The target was the phosphorylated carbohydrates phosphatase TM_1254, from Bacillota.

Target sequence: MRGAIFDVDGTLLDSMQVWWDVVVDFFKEHGVELPYEEAKEYKEMTMNESIPTIKNRLNLDLSFEELSNTFMHMGLKQYETTVPLKKGADKYLKKLHNSGIKIAIATSGYEELCKTAFTRLGVWNYIDACAFSSEVGVNKSNPDVYLLAAKRIGIPPEECTVFEDITTGIGGAKKGGFSTCAIFDETNADETDALKQLSDHYITGWEELL

Starting antibody Fv (heavy chain H:, light chain L:, each numbered sequentially): VH: QVQLQESGPGLVKPSETLSLTCTVSGFPIDEYALHWVRQAPGKGLEWLGVILVFGTTKYNTPFTSRLTISVDTSKNQFSLKLSSVTAADTAVYYCARQEGEALDHWGQGTLVTVSS VL: EIVLTQSPDFQSVTPKEKVTITCRASQSVFFSFHWYQQKPDQSPKLLIKHFFRLESGIPSRFSGSGSGTDFTLTINSLEAEDAATYYCQQSLNYPWTFGQGTKLEIK

A model of the two together, with the target as the first chain:
Amino acid sequence: MRGAIFDVDGTLLDSMQVWWDVVVDFFKEHGVELPYEEAKEYKEMTMNESIPTIKNRLNLDLSFEELSNTFMHMGLKQYETTVPLKKGADKYLKKLHNSGIKIAIATSGYEELCKTAFTRLGVWNYIDACAFSSEVGVNKSNPDVYLLAAKRIGIPPEECTVFEDITTGIGGAKKGGFSTCAIFDETNADETDALKQLSDHYITGWEELL
Amino acid sequence: QVQLQESGPGLVKPSETLSLTCTVSGFPIDEYALHWVRQAPGKGLEWLGVILVFGTTKYNTPFTSRLTISVDTSKNQFSLKLSSVTAADTAVYYCARQEGEALDHWGQGTLVTVSS
Amino acid sequence: EIVLTQSPDFQSVTPKEKVTITCRASQSVFFSFHWYQQKPDQSPKLLIKHFFRLESGIPSRFSGSGSGTDFTLTINSLEAEDAATYYCQQSLNYPWTFGQGTKLEIK
């Protein structure tokens, strides 16, 4: 392996629960500490599904649009301030960097949020290149974003490993001729068996590679 | 230093094909999505289309039958062809580079007048 | 197609004033929203990515805020050189679209 290509959300960043954290924080702002079992239910809902329930639970006199906009802004702020790396991600990125392995990110997420989070977390300097799905115009079921990442670090696909947390991304990477490593994320636990079958490697956390 | 520069004829007759070239420097042309945007005199910006990194094109709806965007990586150029032009196609034409989701560098623009 | 509607179309402004320009999207565009500045006889220039992120070299008097459908560009202490037309733009869906523009002129 001479190149490593990483997904961001659910792979390097522990960010898949941002929505749940927004809801918990919003309830706290309204004087309510949600019981764990109630908070857990919001984890499986989209923002649009949860808004009517939250409006009723807190007796809010806000429009759907006003509440939606508030939650989106709170979510954005978390990337700027609080979203952490997954455990051991910083150490693994440092290990690869110190070994002379080129590092890229390939993401469907937002460029400026990735830069902001990684700069705050002290790992941006390890990233040699970025590729975003918007640059290639197709989603991660296709290899295009991974091929662009590999091209930008100057390493051929067969000498790169793609790290991903979902079957869609692993499938896309395989079509591009990449080696694949899936990593566990709680929000994708139902895909674990499929990821183990589809991927060249499967890990439960970055510490397995240290 | 990232640079883009439009070139082509400033005058085109109605019903003919408008053809423009954008020459780029300071970045690898085959690693960026490349756009055309126009601005009619005294009007706002109108997105025409894009050629994505691996050659897929997307065109604004009114132009799908008339517009072709292509790239020549060996010359560091990409081009616009707009067929069957009318006076309504008189505008300043800009080429622009996409970085991430935004157009971070633009050419200086070239005025094309459609007149008999 | 996502329609962007700017307000106002035109504003006569005095130096050192706080200026606010708004843009409303016909549907949520999430983070895929940007602001451009076009000075007279010049090309557009990217000011703000992702509605809040200032581009390198842009003065700190410019700021952006908003949420999925409603976005605001603010100039906290207007300079004479800020006389320009300002465009919002969405990159969520093809076709990409611009707002109709807001022209600021020095009074």
């Amino acid at each position: 392996m001479r190149g490593a290509i990483f997904d961001v959300d659910g792979t390097l960043l522990d960010s898949m629960q941002v929505w749940w954290d927004v809801v918990v924080d919003f309830f706290k702002e309204h004087g309510v500490e949600l019981p764990y079992e109630e908070a857990k239910e919001y984890k499986e809902m989209t923002m649009n599904e949860s808004i009517p329930t939250i409006k009723n639970r807190l007796n809010l006199d806000l429009s759907f649009e006003e509440l939606s906009n508030t939650f989106m802004h709170m979510g954005l702020k978390q990337y700027e301030t609080t979203v952490p790396l997954k455990k051991g991600a910083d150490k693994y990125l440092k290990k690869l960097h110190n070994s002379g392995i080129k590092i890229a990110i390939a993401t469907s997420g937002y460029e400026e949020l990735c830069k902001t989070a990684f700069t705050r977390l002290g790992v941006w300097n390890y990233i040699d290149a970025c590729a975003f799905s918007s640059e290639v115009g197709v989603n991660k079921s296709n290899p295009d974003v991974y091929l662009l990442a590999a091209k930008r670090i100057g390493i051929p696909p067969e000498e790169c490993t793609v790290f991903e947390d979902i079957t869609t991304g692993i499938g896309g990477a395989k079509k591009g001729g990449f080696s694949t490593c899936a990593i566990f994320d709680e929000t994708n636990a139902d895909e674990t068996d499929a990821l183990k079958q589809l991927s060249d490697h499967y890990i439960t956390g970055w510490e397995e590679l240290l | 230093q990232v640079q883009l520069q439009e070139s082509g004829p400033g005058l085109v007759k109605p019903s003919e094909t408008l053809s423009l070239t954008c020459t780029v420097s300071g970045f690898p042309i085959d690693e960026y999505a490349l756009h055309w945007v126009r601005q009619a005199p005294g009007k706002g910006l109108e997105w025409l289309g894009v050629i994505l990194v691996f050659g897929t094109t997307k065109y604004n709806t009114p132009f799908t039958s008339r517009l072709t965007i292509s790239v020549d990586t060996s010359k560091n150029q990409f081009s616009l062809k707009l067929s069957s032009v009318t006076a309504a196609d008189t505008a300043v034409y800009y080429c622009a580079r996409q970085e991430g989701e935004a157009l971070d560098h633009w050419g200086q623009g070239t005025l094309v007048t459609v007149s008999s | 197609e996502i329609v962007l509607t700017q307000s106002p179309d035109f504003q006569s402004v005095t130096p050192k004033e706080k200026v606010t320009i708004t843009c409303r999207a016909s549907q949520s565009v999430f983070f895929s929203f940007h602001w451009y500045q076009q000075k007279p006889d010049q090309s557009p220039k990217l000011l703000i990515k992702h509605f809040f992120r200032l581009e390198s070299g842009i003065p700190s008097r410019f700021s952006g805020s908003g949420s999925g459908t409603d976005f605001t560009l603010t100039i906290n202490s207007l300079e004479a050189e800020d006389a320009a037309t300002y465009y919002c733009q969405q990159s969520l869906n093809y076709p990409w679209t611009f707002g109709q523009g807001t022209k600021l002129e020095i009074k």

Every structure and change in binding here was computed, not measured in the lab.

## Step 1: H:L52I/H:G100L

We began with H:L52I/H:G100L. In CDR-H2, H:Leu52 rested on the target's Val136, while H:Gly100 in CDR-H3 only grazed its Glu111, Ser134 and Glu135.

Think of this pair as a large downgrade to predicted binding. The variant could not be placed reliably on the target, leaving no contacts to explain the drop. The starting design remained the template, our best design so far.

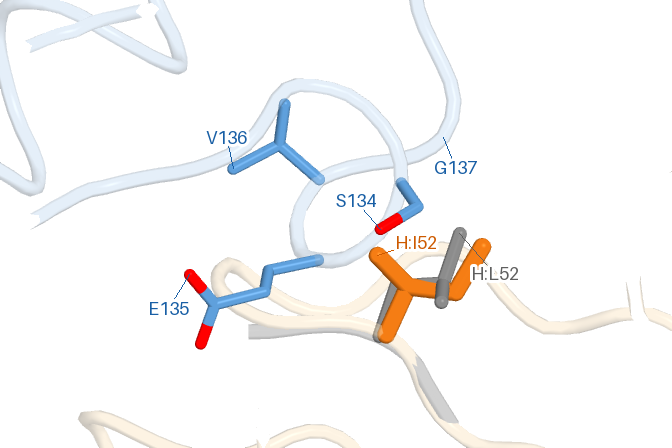
H:L52I, laid onto the template's pose near target residues Ser134 to Gly137, with the old side chain gray, the new one orange and the target blue. These views use one predicted model apiece and draw its polar contacts as dashes; the text goes by what most predictions agree on, which may be fewer bonds.

## Step 2: H:E31Y

H:E31Y replaced a CDR-H1 glutamate that lay against the target's Lys151 and Arg152, making a salt bridge and a backbone hydrogen bond to the arginine.

This binder roughly matched the template in modelled binding and was set aside. Tyrosine preserved the packing and the backbone bond, which suggested that the salt bridge was dispensable.

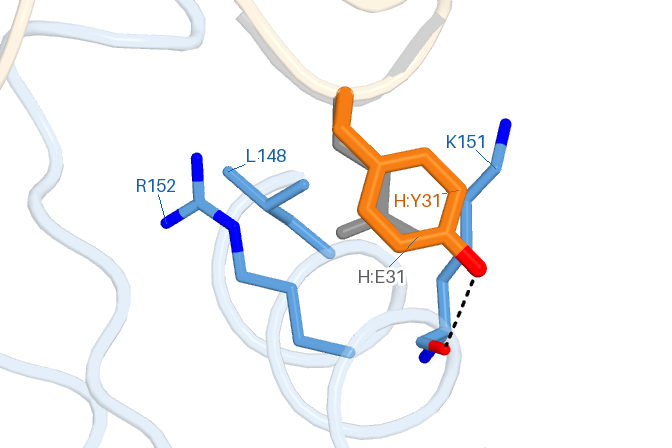
H:E31Y beside the target's Leu148, Lys151 and Arg152.

## Step 3: H:L52F

Next came H:L52F, at the leucine resting on the target's Val136.

The predicted change in binding was an increase, giving us a new template. Phenylalanine held on to Val136 and also reached the target's Gly137. Glycine leaves its backbone exposed, so a broad ring probably covered this loop better.

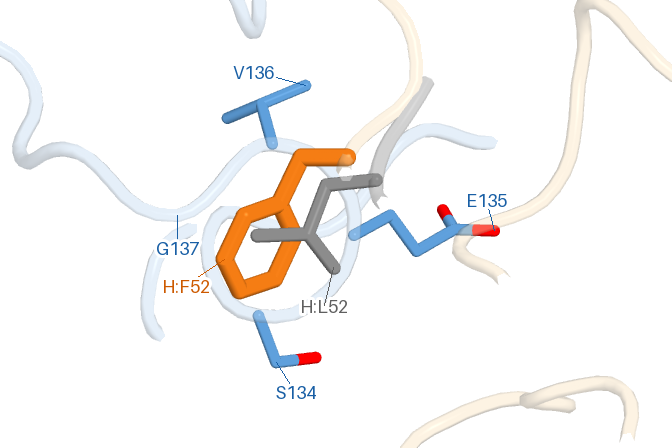
H:L52F with target residues Ser134 to Gly137.

## Step 4: H:G100L/L:Y94E

In H:G100L/L:Y94E, both positions faced the target's Ser134. The H:Gly100 backbone now hydrogen-bonded to it, and L:Tyr94 in CDR-L3 brushed it.

Consider this pair about neutral for predicted binding; the template stayed. H:Leu100 settled against the target's Glu111 and Phe132 but lost the hydrogen bond, perhaps an even trade. L:Glu94 found no lasting partner.

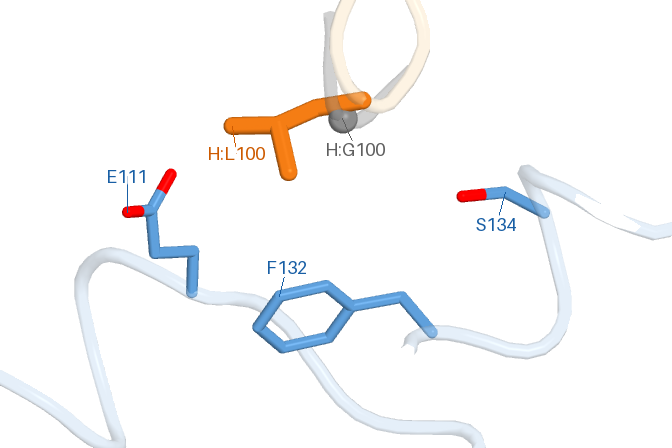
H:G100L among the target's Glu111, Phe132 and Ser134.

## Step 5: H:D30Y/L:H50N

Before H:D30Y/L:H50N, H:Asp30 in CDR-H1 formed a salt bridge with the target's Lys151, and L:His50 in CDR-L2 leaned on its Tyr110.

The resulting binder underperformed the template in computed binding and was dropped. H:Tyr30 only skimmed Lys151, and L:Asn50 left Tyr110 for a faint contact with the target's Glu112. Losing the charge pair, the ring packing or both could have been responsible.

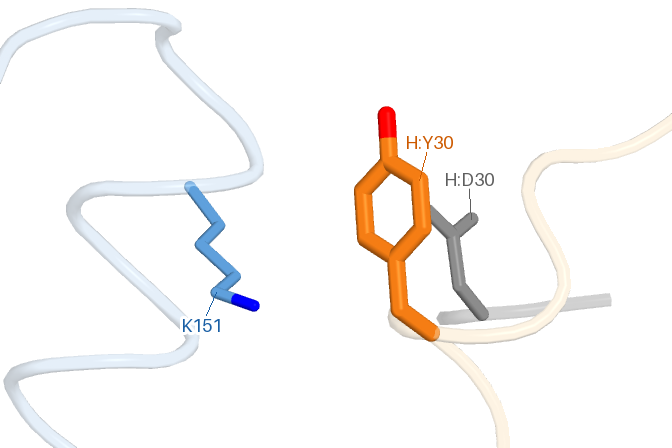
H:D30Y next to the target's Lys151.

## Step 6: H:V53K

H:V53K put a long, charged side chain in CDR-H2, where valine had nestled against the target's Leu148.

Predicted binding fell steeply, so valine stayed. No trustworthy pose emerged, but lysine plausibly suited neither that hydrophobic contact nor the target's nearby Lys151.

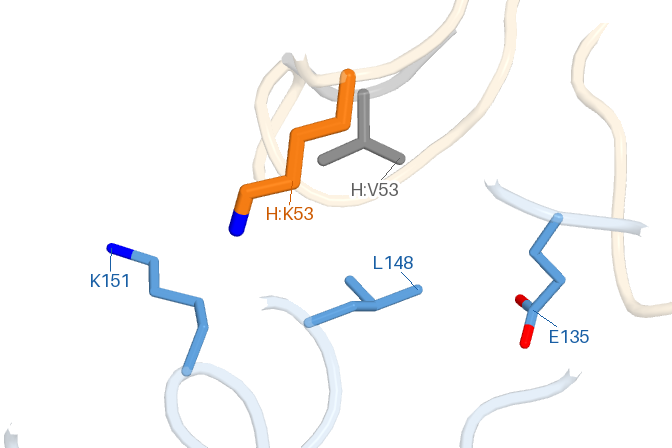
H:V53K with the target's Glu135, Leu148 and Lys151.

## Step 7: H:T56R/H:G100A

Then came H:T56R/H:G100A. H:Thr56 in CDR-H2 scarcely reached the target's Val136 and Val138, while H:Gly100 had its backbone bond to the target's Ser134.

Think of these as an upgrade to predicted binding, and both entered the template. H:Arg56 lay along the target's Val138 and made a salt bridge with its Asp144. H:Ala100 added packing against the target's Glu111 and, unlike leucine, preserved the Ser134 bond. Either substitution may have supplied the gain.

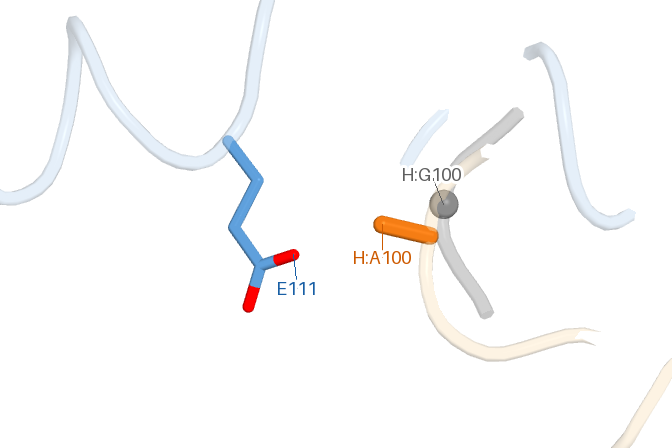
H:G100A beside the target's Glu111.

## Step 8: L:S28N

Over in CDR-L1, L:S28N changed a serine in glancing contact with the target's Asn69.

This binder ran about level with the template in modelled binding and was not kept. Asparagine hydrogen-bonded to the target's Ser68, but such a bond may do little more than replace one to water.

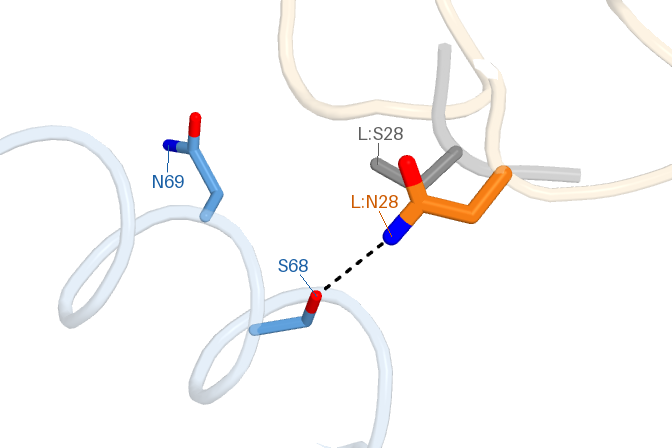
L:S28N near the target's Ser68 and Asn69.

## Step 9: H:A102Y/L:F31L

H:A102Y/L:F31L spanned both chains. H:Ala102 in CDR-H3 had no consistent contact, and L:Phe31 in CDR-L1 sat against the target's Leu76, Tyr110 and Leu113.

The computed change in binding was a large increase, and this became the template. H:Tyr102 both packed against and hydrogen-bonded to the target's Glu111. L:Leu31 exchanged Leu76 for the target's Glu112, while neighboring L:Phe30 picked up the target's His73 and Tyr110. Tyrosine may have filled unused space while leucine let CDR-L1 settle, though neither was tested alone.

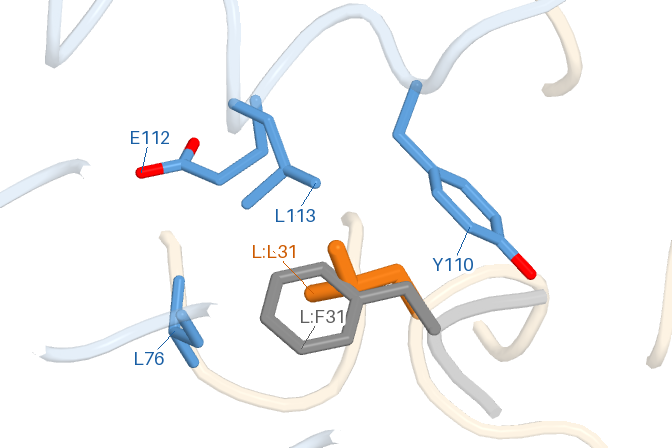
L:F31L among the target's Leu76, Tyr110, Glu112 and Leu113.

## Step 10: H:E31L/H:A100G

Ahead of H:E31L/H:A100G, H:Glu31 lay against the target's Lys151 and Arg152, and H:Ala100 against its Glu111 and Phe132. Each also made a backbone hydrogen bond.

Count this pair as a downgrade to predicted binding, so it was discarded. H:Leu31 retained the glutamate's contacts, but H:Gly100 kept only its bond to the target's Ser134, and H:Tyr102 lost its packing on Glu111. Since position 31 had already tolerated tyrosine, the missing alanine methyl was the likelier cause.

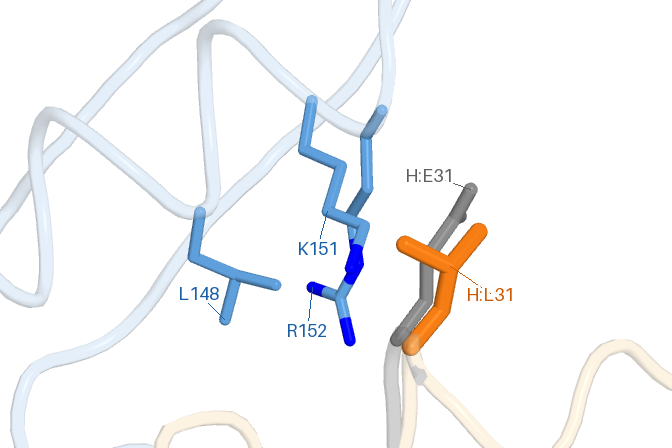
H:E31L with the target's Leu148, Lys151 and Arg152.

## Step 11: H:F52L/H:Q98Y

H:F52L/H:Q98Y followed. H:Phe52 covered the target's Glu135, Val136 and Gly137, and H:Gln98 in CDR-H3 hydrogen-bonded to its Ser134 backbone.

This binder fell far short of the template in predicted binding and went no further. H:Leu52 missed Gly137. H:Tyr98 still bonded to Ser134 and pressed against it and Glu135, but H:Ala100 lost its own Ser134 bond. Undoing step 3 probably hurt, and the bulky tyrosine may have compounded that.

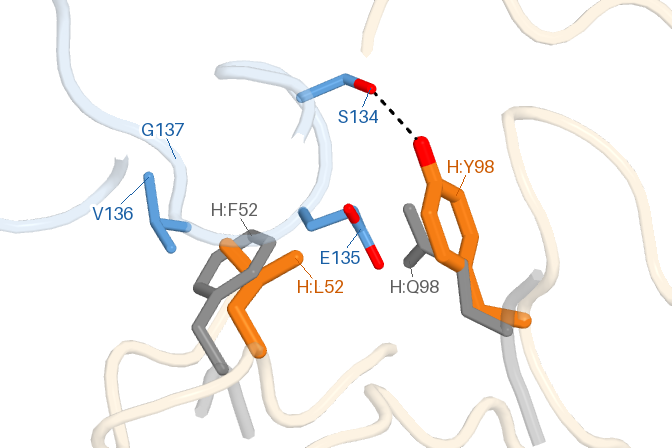
H:F52L/H:Q98Y along target residues Ser134 to Gly137.

## Step 12: L:L92A

L:L92A shortened a CDR-L3 leucine that just grazed the target's Tyr110.

Computed binding was essentially unchanged, and the template stood. Alanine made no persistent contact, so the leucine had apparently contributed little.

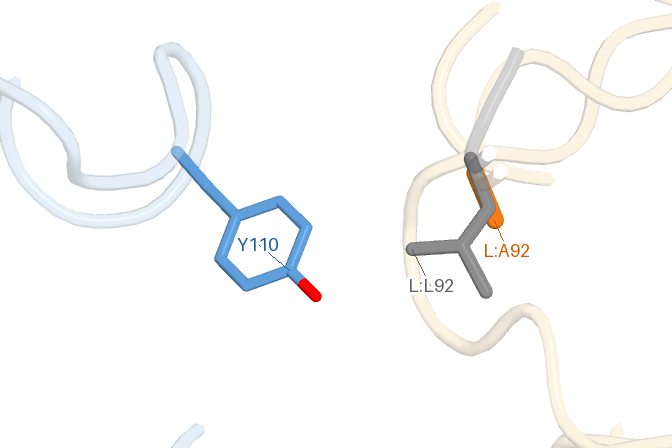
L:L92A near the target's Tyr110.

## Step 13: H:Y32N

H:Y32N removed a CDR-H1 ring that lightly touched the target's Arg152.

Think of it as neutral for predicted binding; it was not adopted. Asparagine touched Arg152 just as lightly, consistent with a peripheral position.

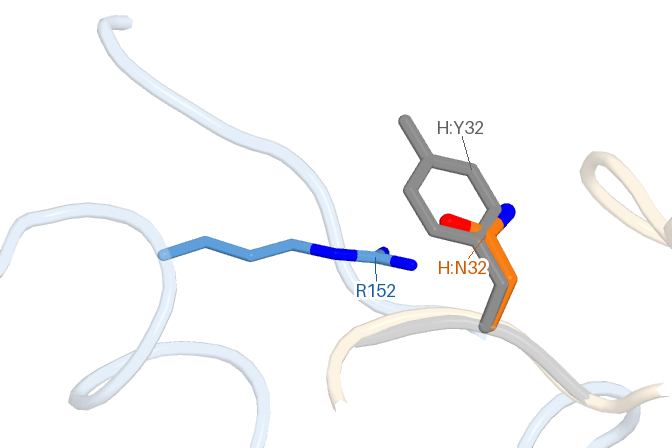
H:Y32N beside the target's Arg152.

## Step 14: L:F30T/L:L31F

L:F30T/L:L31F shifted a ring along CDR-L1. L:Phe30 had lain against the target's Met72, His73 and Tyr110, and L:Leu31 against its Tyr110, Glu112 and Leu113.

This binder trailed the template in modelled binding and was left behind. L:Thr30 kept Met72 and hydrogen-bonded to Tyr110 but lost His73. L:Phe31 reached the target's Leu76 while giving up Glu112 and Leu113. A ring followed by leucine seemed to fit these helices better.

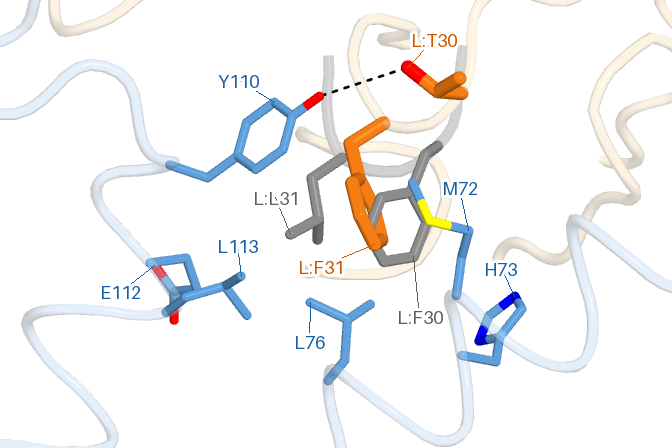
L:F30T/L:L31F with the target's Met72, His73, Leu76, Tyr110, Glu112 and Leu113.

## What the predictions favored

The best design came from step 9. It carried H:L52F/H:T56R/H:G100A/H:A102Y/L:F31L and was predicted to bind far better than the start, with a confidently modelled interface.

Final sequence: VH: QVQLQESGPGLVKPSETLSLTCTVSGFPIDEYALHWVRQAPGKGLEWLGVIFVFGRTKYNTPFTSRLTISVDTSKNQFSLKLSSVTAADTAVYYCARQEAEYLDHWGQGTLVTVSS VL: EIVLTQSPDFQSVTPKEKVTITCRASQSVFLSFHWYQQKPDQSPKLLIKHFFRLESGIPSRFSGSGSGTDFTLTINSLEAEDAATYYCQQSLNYPWTFGQGTKLEIK

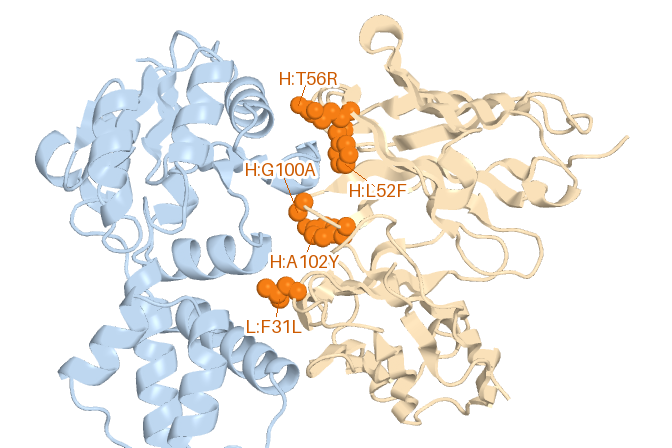
The final complex, with the target pale blue, the binder pale orange and side chains that differ from the start as orange spheres.

So what did this target want? In CDR-H2, the predictions favored a hydrophobic surface: H:Phe52 over the target's Glu135 to Gly137, H:Val53 on its Leu148, and H:Phe54 against its Val136, Leu147 and Leu148. Complementary charges lay alongside, with H:Arg56 meeting the target's Asp144 and H:Asp30 its Lys151.

In CDR-H3, they favored H:Gln98 and a small H:Ala100 bonding to the target's Ser134, with H:Tyr102 reaching its Glu111. In CDR-L1, they favored aromatic L:Phe30 and aliphatic L:Leu31 around the target's Tyr110. Among the retained substitutions, only H:L52F showed its predicted benefit alone.

The predictions argued against lysine in place of H:Val53. Less directly, through paired substitutions, they argued against shrinking H:Phe52, H:Ala100 or L:Phe30, enlarging H:Gln98, or replacing H:Asp30 and L:His50 together.